User: The target is a glutaredoxin domain-containing protein: MTNVATVYSTTTCPYCTMMKNYLTEQNIEFEEVLLTTEEEKKKLVEETGQMGVPQTKLNGKWILGFNPEAVQEALKG

The starting nanobody is: QVQLVESGGALVQPGGSLRLSCAASGFTISTYDMRWYRQAPGKEREWVAAIAARGGVTTYEDSVKGRFTISRDDARNTVYLQMNSLKPEDTAVYYCAADRVLEGGFYNFDPDELHWGQGTQVTVSS

Predicted starting complex, target first:
């Protein structure tokens, strides 16, 4: 069973770079959704309630911000 | 009292260099991500660069990449923007901004949640 994360990010965001690096180091496959419009940002905020990035969906769970502990918890699922 | 004060703005010829400083008081930048923005006459304020509190990871807007370098000195509570190879289109008021690091590290979309400086004028003209 392959764990595939989805990382929502922007080009401005240093923590998005840190999260992608962490996932790579942990051998967790991921795809990146680069938010380029205000509409895309609004949709993410409507889903999670959080006004920022990174936000990572992994195994049905949302991980808010750069949070290695939350990634490890989501892998248990 | 939380305050950010930019300095170092000047008139410079194309191809020149400037170093901007942003001194913080009333809080410690070690727990803040720091950003530079600029606003040219008649245009909206735009993001230029950011530096994370953790790990020193930096990001840059495409038009300044390779020419501008953001850095931080947490011991001096100061953030810098080194601007090289300056062009007339770099003319703007430059603003420093601070984004409090919340649990986990998070790049906030809402400019109203940032602490802002008053700005320093950079003019690139022959």

Where do they meet?

Model: The nanobody's CDR1, CDR2 and framework Trp47 cover the target's Thr12 and the helix bearing Pro14, Tyr15 and Met18. CDR3 lies along target loops, pairing backbones with Met51, Val53 and Phe66. Numbering is sequential along each chain, not an antibody scheme. All structures and outcomes here are computed predictions about the interface, not measurements.

User: What does Gly104 to Asn do in CDR3?

Model: Predicted binding is essentially unchanged, so the start remains the incumbent, the best design so far. Asparagine touches and hydrogen-bonds to target Asn67 but loses glycine's backbone bond to target Phe66, apparently an even trade.

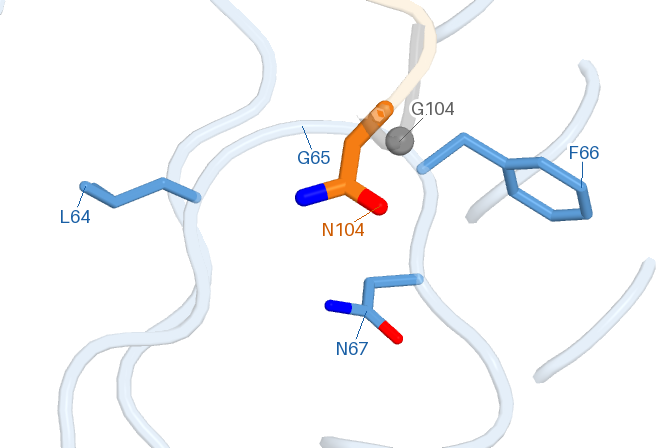
Gly104 to Asn, with the old residue gray, the new orange, and target residues including Phe66 and Asn67 blue. The close-ups each come from a single predicted structure, whose polar contacts are dashed; the discussion ignores those that don't recur across predictions.

User: And Gly104 to Ala with Phe109 to Arg?

Model: This variant comes out behind in the prediction, with no reliable placement on the target. CDR3's Phe109 normally nestles against target Leu35, Lys41, Met51 and Val53, where a positive charge probably fits poorly, though either mutation could be responsible.

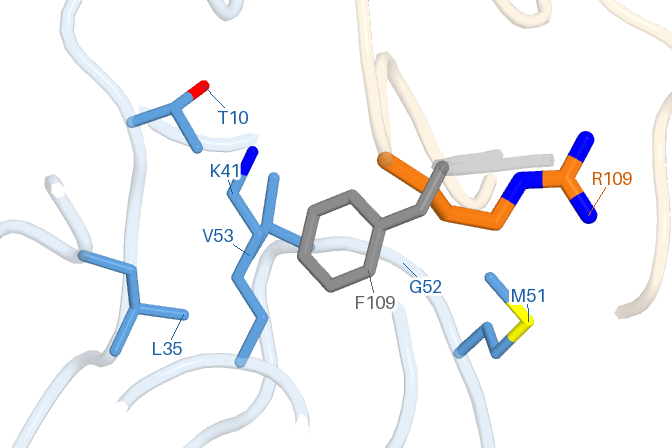
Phe109 to Arg amid target Leu35, Lys41, Met51 and Val53.

User: What about Asp33 to Ile in CDR1 with Ala52 to Met in CDR2?

Model: Predicted binding is reduced, and the binder's position is uncertain. Isoleucine cannot reproduce aspartate's hydrogen bond to target Tyr15, and methionine may crowd alanine's spot against target Pro14 and Tyr15.

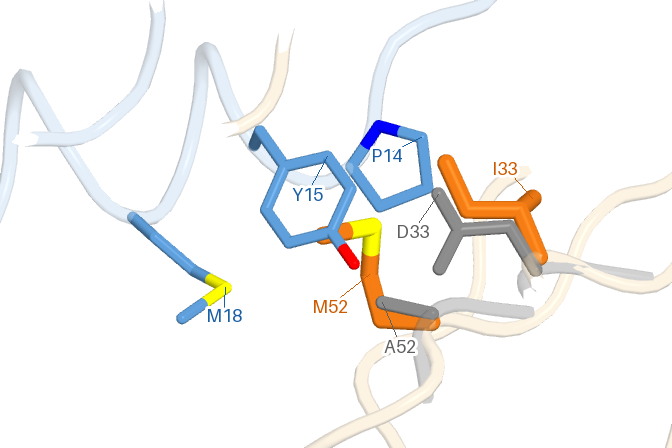
Asp33 to Ile and Ala52 to Met, overlaid on the earlier pose, near target Pro14, Tyr15 and Met18.

User: How does Asp33 to Glu with Phe106 to Trp fare?

Model: Predicted binding is reduced, without a trustworthy structure. CDR3's Phe106 lies along the target loop from Gln50 to Val53, and binder Asp33 bonds to target Tyr15. Both replacements are chemically similar but larger, suggesting that size matters in at least one place.

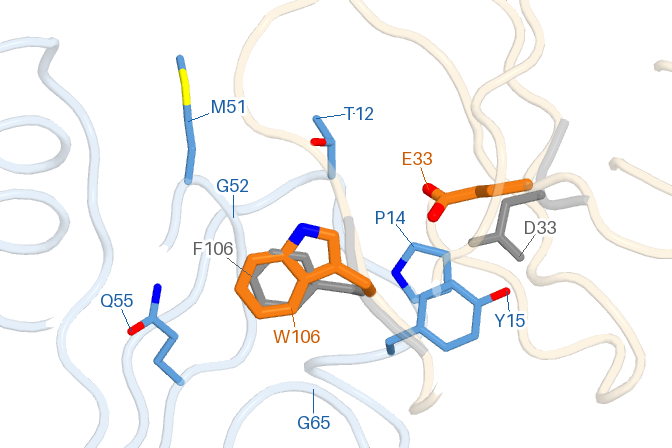
Asp33 to Glu and Phe106 to Trp with target Tyr15, Met51 and Gly52.

User: Ala53 to Pro, in CDR2?

Model: It falls behind in the prediction and yields no dependable complex. Alanine only grazes target Tyr15, so contacts explain little; proline may constrain the loop unfavorably.

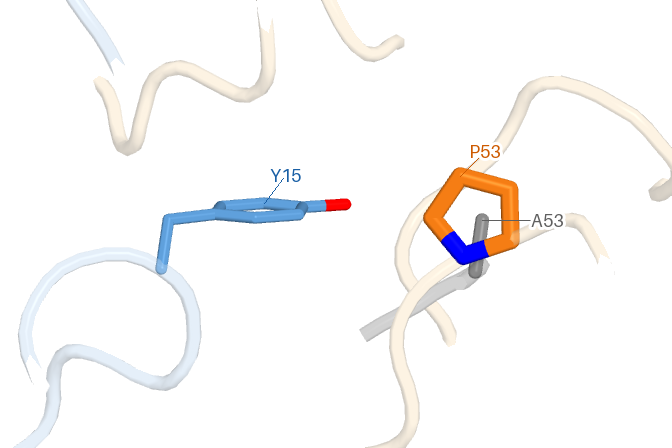
Ala53 to Pro beside target Tyr15.

User: Asp33 to Ile with Phe106 to Leu?

Model: The prediction puts this pair behind and cannot place it reliably. It removes both the hydrogen-bond partner of target Tyr15 and the flat ring against target Gly52. Either loss could matter.

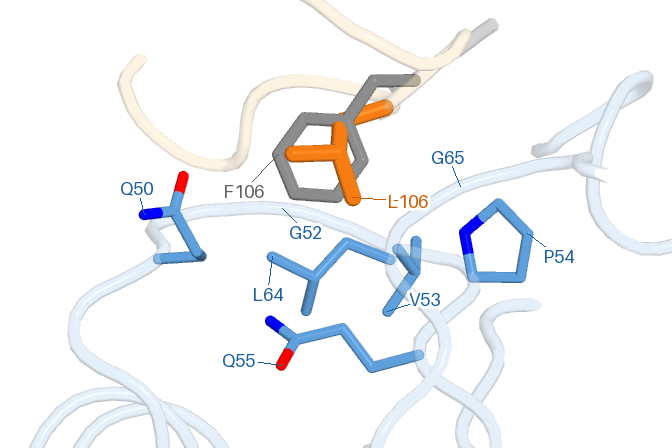
Phe106 to Leu near target Gln50, Gly52 and Val53.

User: What happens with Gly105 to Tyr and Tyr107 to Arg in CDR3?

Model: Predicted binding is reduced, with no clear binding mode. Glycine pairs backbones with target Phe66, while binder Tyr107 hydrogen-bonds to target Thr12 and Val53 and rests against Cys13 and Pro14. Arginine may replace that ring poorly, but the mutations' effects are not separated.

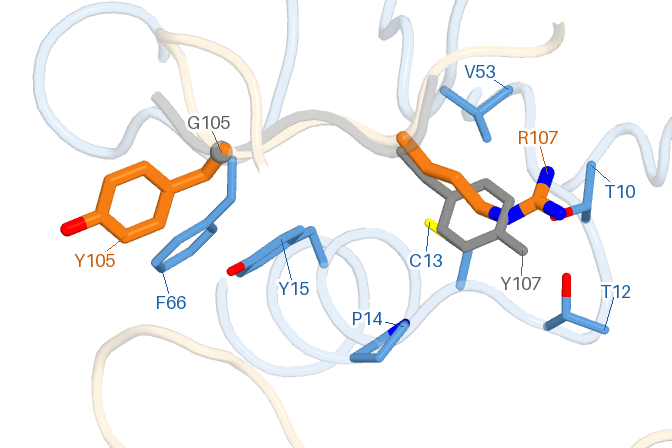
Gly105 to Tyr and Tyr107 to Arg with target Thr12, Cys13 and Phe66.

User: Ala53 to Pro with Phe106 to Val?

Model: This comes out behind in the prediction, its placement uncertain. Proline is already unfavorable alone, so valine's smaller surface for the target loop cannot be singled out.

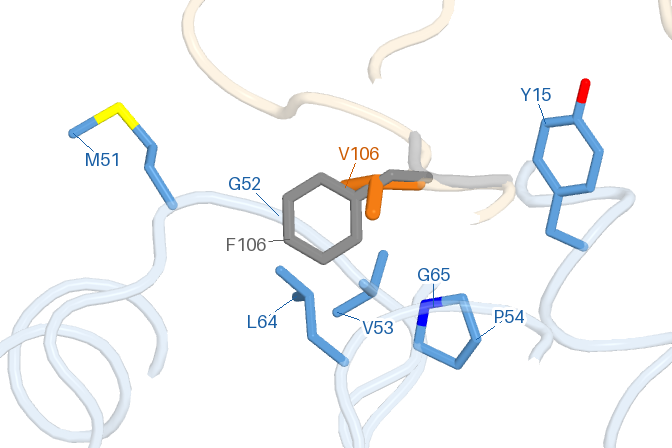
Phe106 to Val near target Met51, Gly52 and Val53.

User: Phe106 to Ile with Tyr107 to Lys?

Model: Predicted binding is reduced, and no convincing complex emerges. Losing adjacent aromatic rings plausibly strips packing from around target Cys13 and Val53.

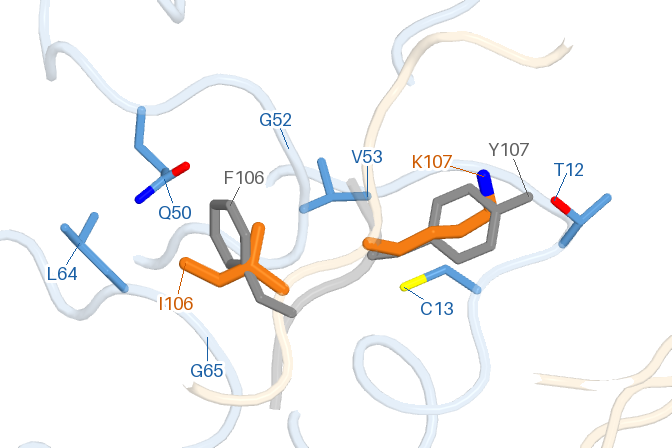
Phe106 to Ile and Tyr107 to Lys with target Cys13, Gly52 and Val53.

User: And Tyr107 to Trp alone?

Model: It lands behind in the prediction, without a settled orientation, so the start is still the incumbent. Aromaticity seems insufficient: tryptophan is bulkier and lacks tyrosine's hydroxyl for target Thr12.

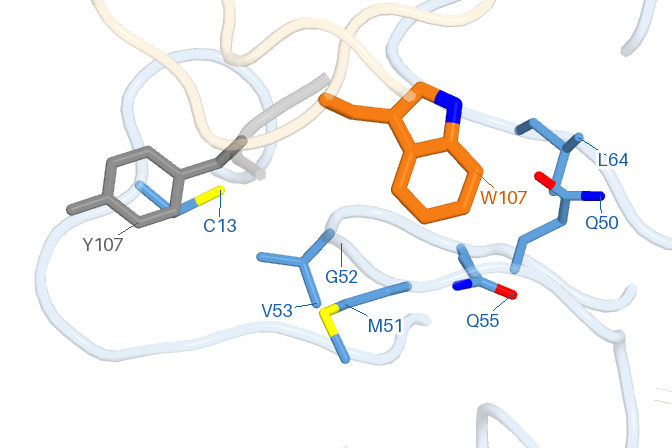
Tyr107 to Trp near target Cys13, Gly52 and Val53.

User: What about Arg54 to Ile in CDR2 with Gly104 to Asn?

Model: Predicted binding is improved, and this variant becomes the incumbent. Arginine only skims target Tyr15, Met18 and Phe66, whereas isoleucine settles against Tyr15 and Met18. Asparagine again swaps target Phe66 for Asn67. Since that swap is neutral alone, isoleucine's hydrophobic packing is the likelier cause.

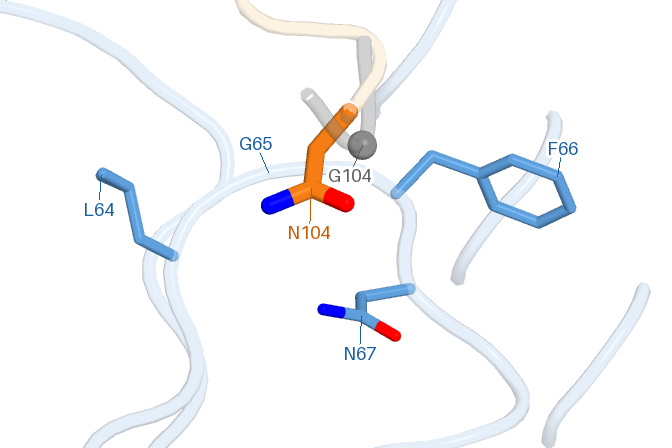
Gly104 to Asn beside target Phe66 and Asn67.

User: Phe109 to Tyr?

Model: It comes out behind the incumbent in the prediction, and how it sits on the target is unclear. Phenylalanine lies against target Thr10, Lys41 and Met51 through Val53, where an added hydroxyl may lack room or a partner.

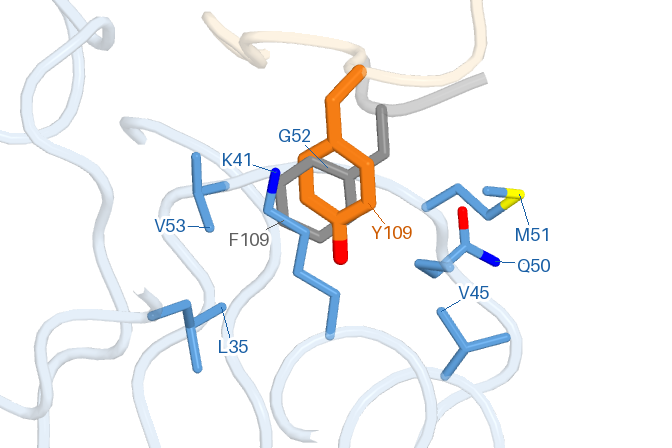
Phe109 to Tyr amid target Lys41, Met51 and Val53.

User: Ala50 to Val, in CDR2?

Model: Valine comes out ahead in the prediction and is carried forward. Both residues touch target Pro14, and the larger one probably fills that space better. The gain comes although binder Asn104 loses its bond to target Asn67 and binder Tyr107 its contact with Pro14.

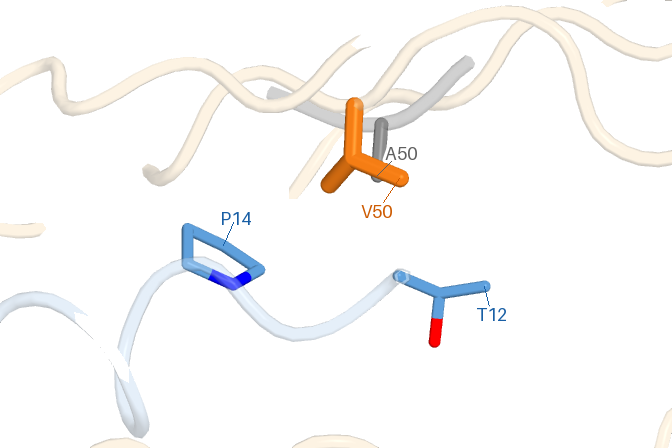
Ala50 to Val beside target Thr12 and Pro14.

User: How does Ala53 to Pro with Phe106 to Val fare on this incumbent?

Model: Predicted binding is reduced. Binder Pro53, Val101 and Tyr107 gain contact with target Tyr15, but Val106 keeps only Gly52 of its old target partners while adding Leu64. Binder Phe109 also loses target Thr10 and its backbone bond to Met51. The lost CDR3 contacts seem to outweigh the gains.

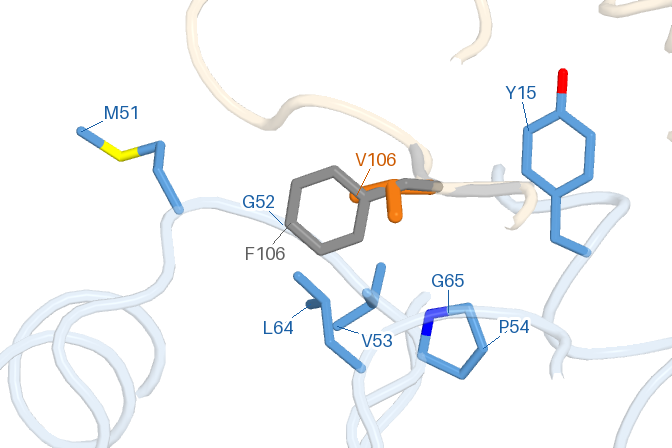
Phe106 to Val near target Gly52 and Leu64.

User: Tyr107 to Trp with Phe109 to Tyr?

Model: This variant falls far behind in the prediction and has no credible placement. Each mutation is unfavorable alone, and together they enlarge two rings flanking target Val53, possibly crowding it.

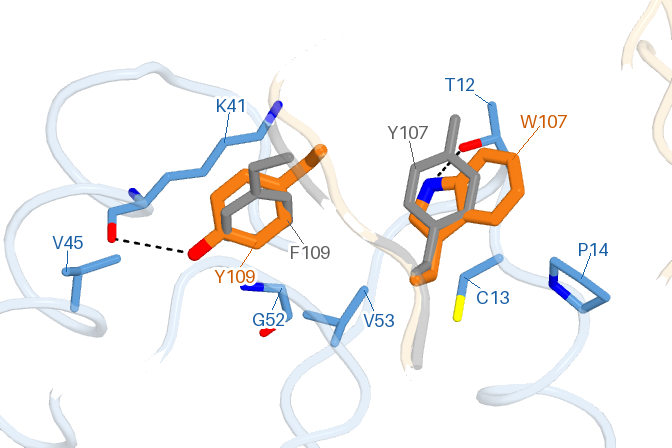
Tyr107 to Trp and Phe109 to Tyr with target Thr12, Lys41 and Val53.

User: Gly105 to Ile with Pro111 to Glu, both in CDR3?

Model: Predicted binding is greatly improved, and both are kept. Isoleucine retains the backbone bond to target Phe66 and adds packing against Tyr15 and Phe66. Binder Asn104 gains a hydrogen bond to target Gln50, while binder Phe106 loses touch with target Val53. The hydrophobic packing is a plausible cause, but position 111, with no consistent target contact either way, could contribute through loop shape.

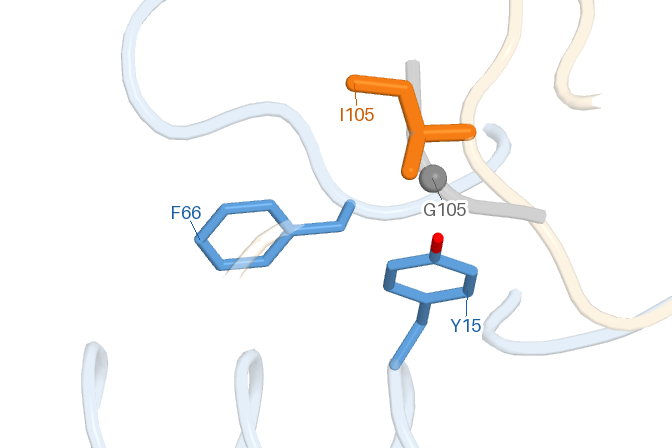
Gly105 to Ile beside target Tyr15 and Phe66.

User: Which design is best overall?

Model: The one combining Ala50 to Val, Arg54 to Ile, Gly104 to Asn, Gly105 to Ile and Pro111 to Glu, far ahead of the start in the prediction: QVQLVESGGALVQPGGSLRLSCAASGFTISTYDMRWYRQAPGKEREWVAVIAAIGGVTTYEDSVKGRFTISRDDARNTVYLQMNSLKPEDTAVYYCAADRVLENIFYNFDEDELHWGQGTQVTVSS

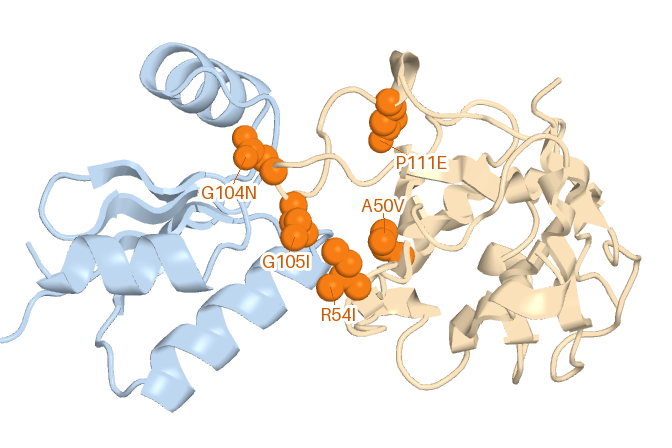
The final complex, with target pale blue, binder pale orange and side chains differing from the start as orange spheres.

User: What does this target want from a binder?

Model: The predictions favor branched hydrophobic side chains at binder positions 50, 54 and 105, covering target Pro14, Tyr15 and Phe66, with binder Asp33 hydrogen-bonding to Tyr15. They also favor keeping binder Phe106, Tyr107 and Phe109, and CDR3's backbone bonds to target Met51, Val53 and Phe66.

In the binder, they disfavor proline at 53, tryptophan at 107 and tyrosine at 109. Replacing Asp33, Ala52 or Phe106 also looks risky, though that evidence comes only from paired mutations.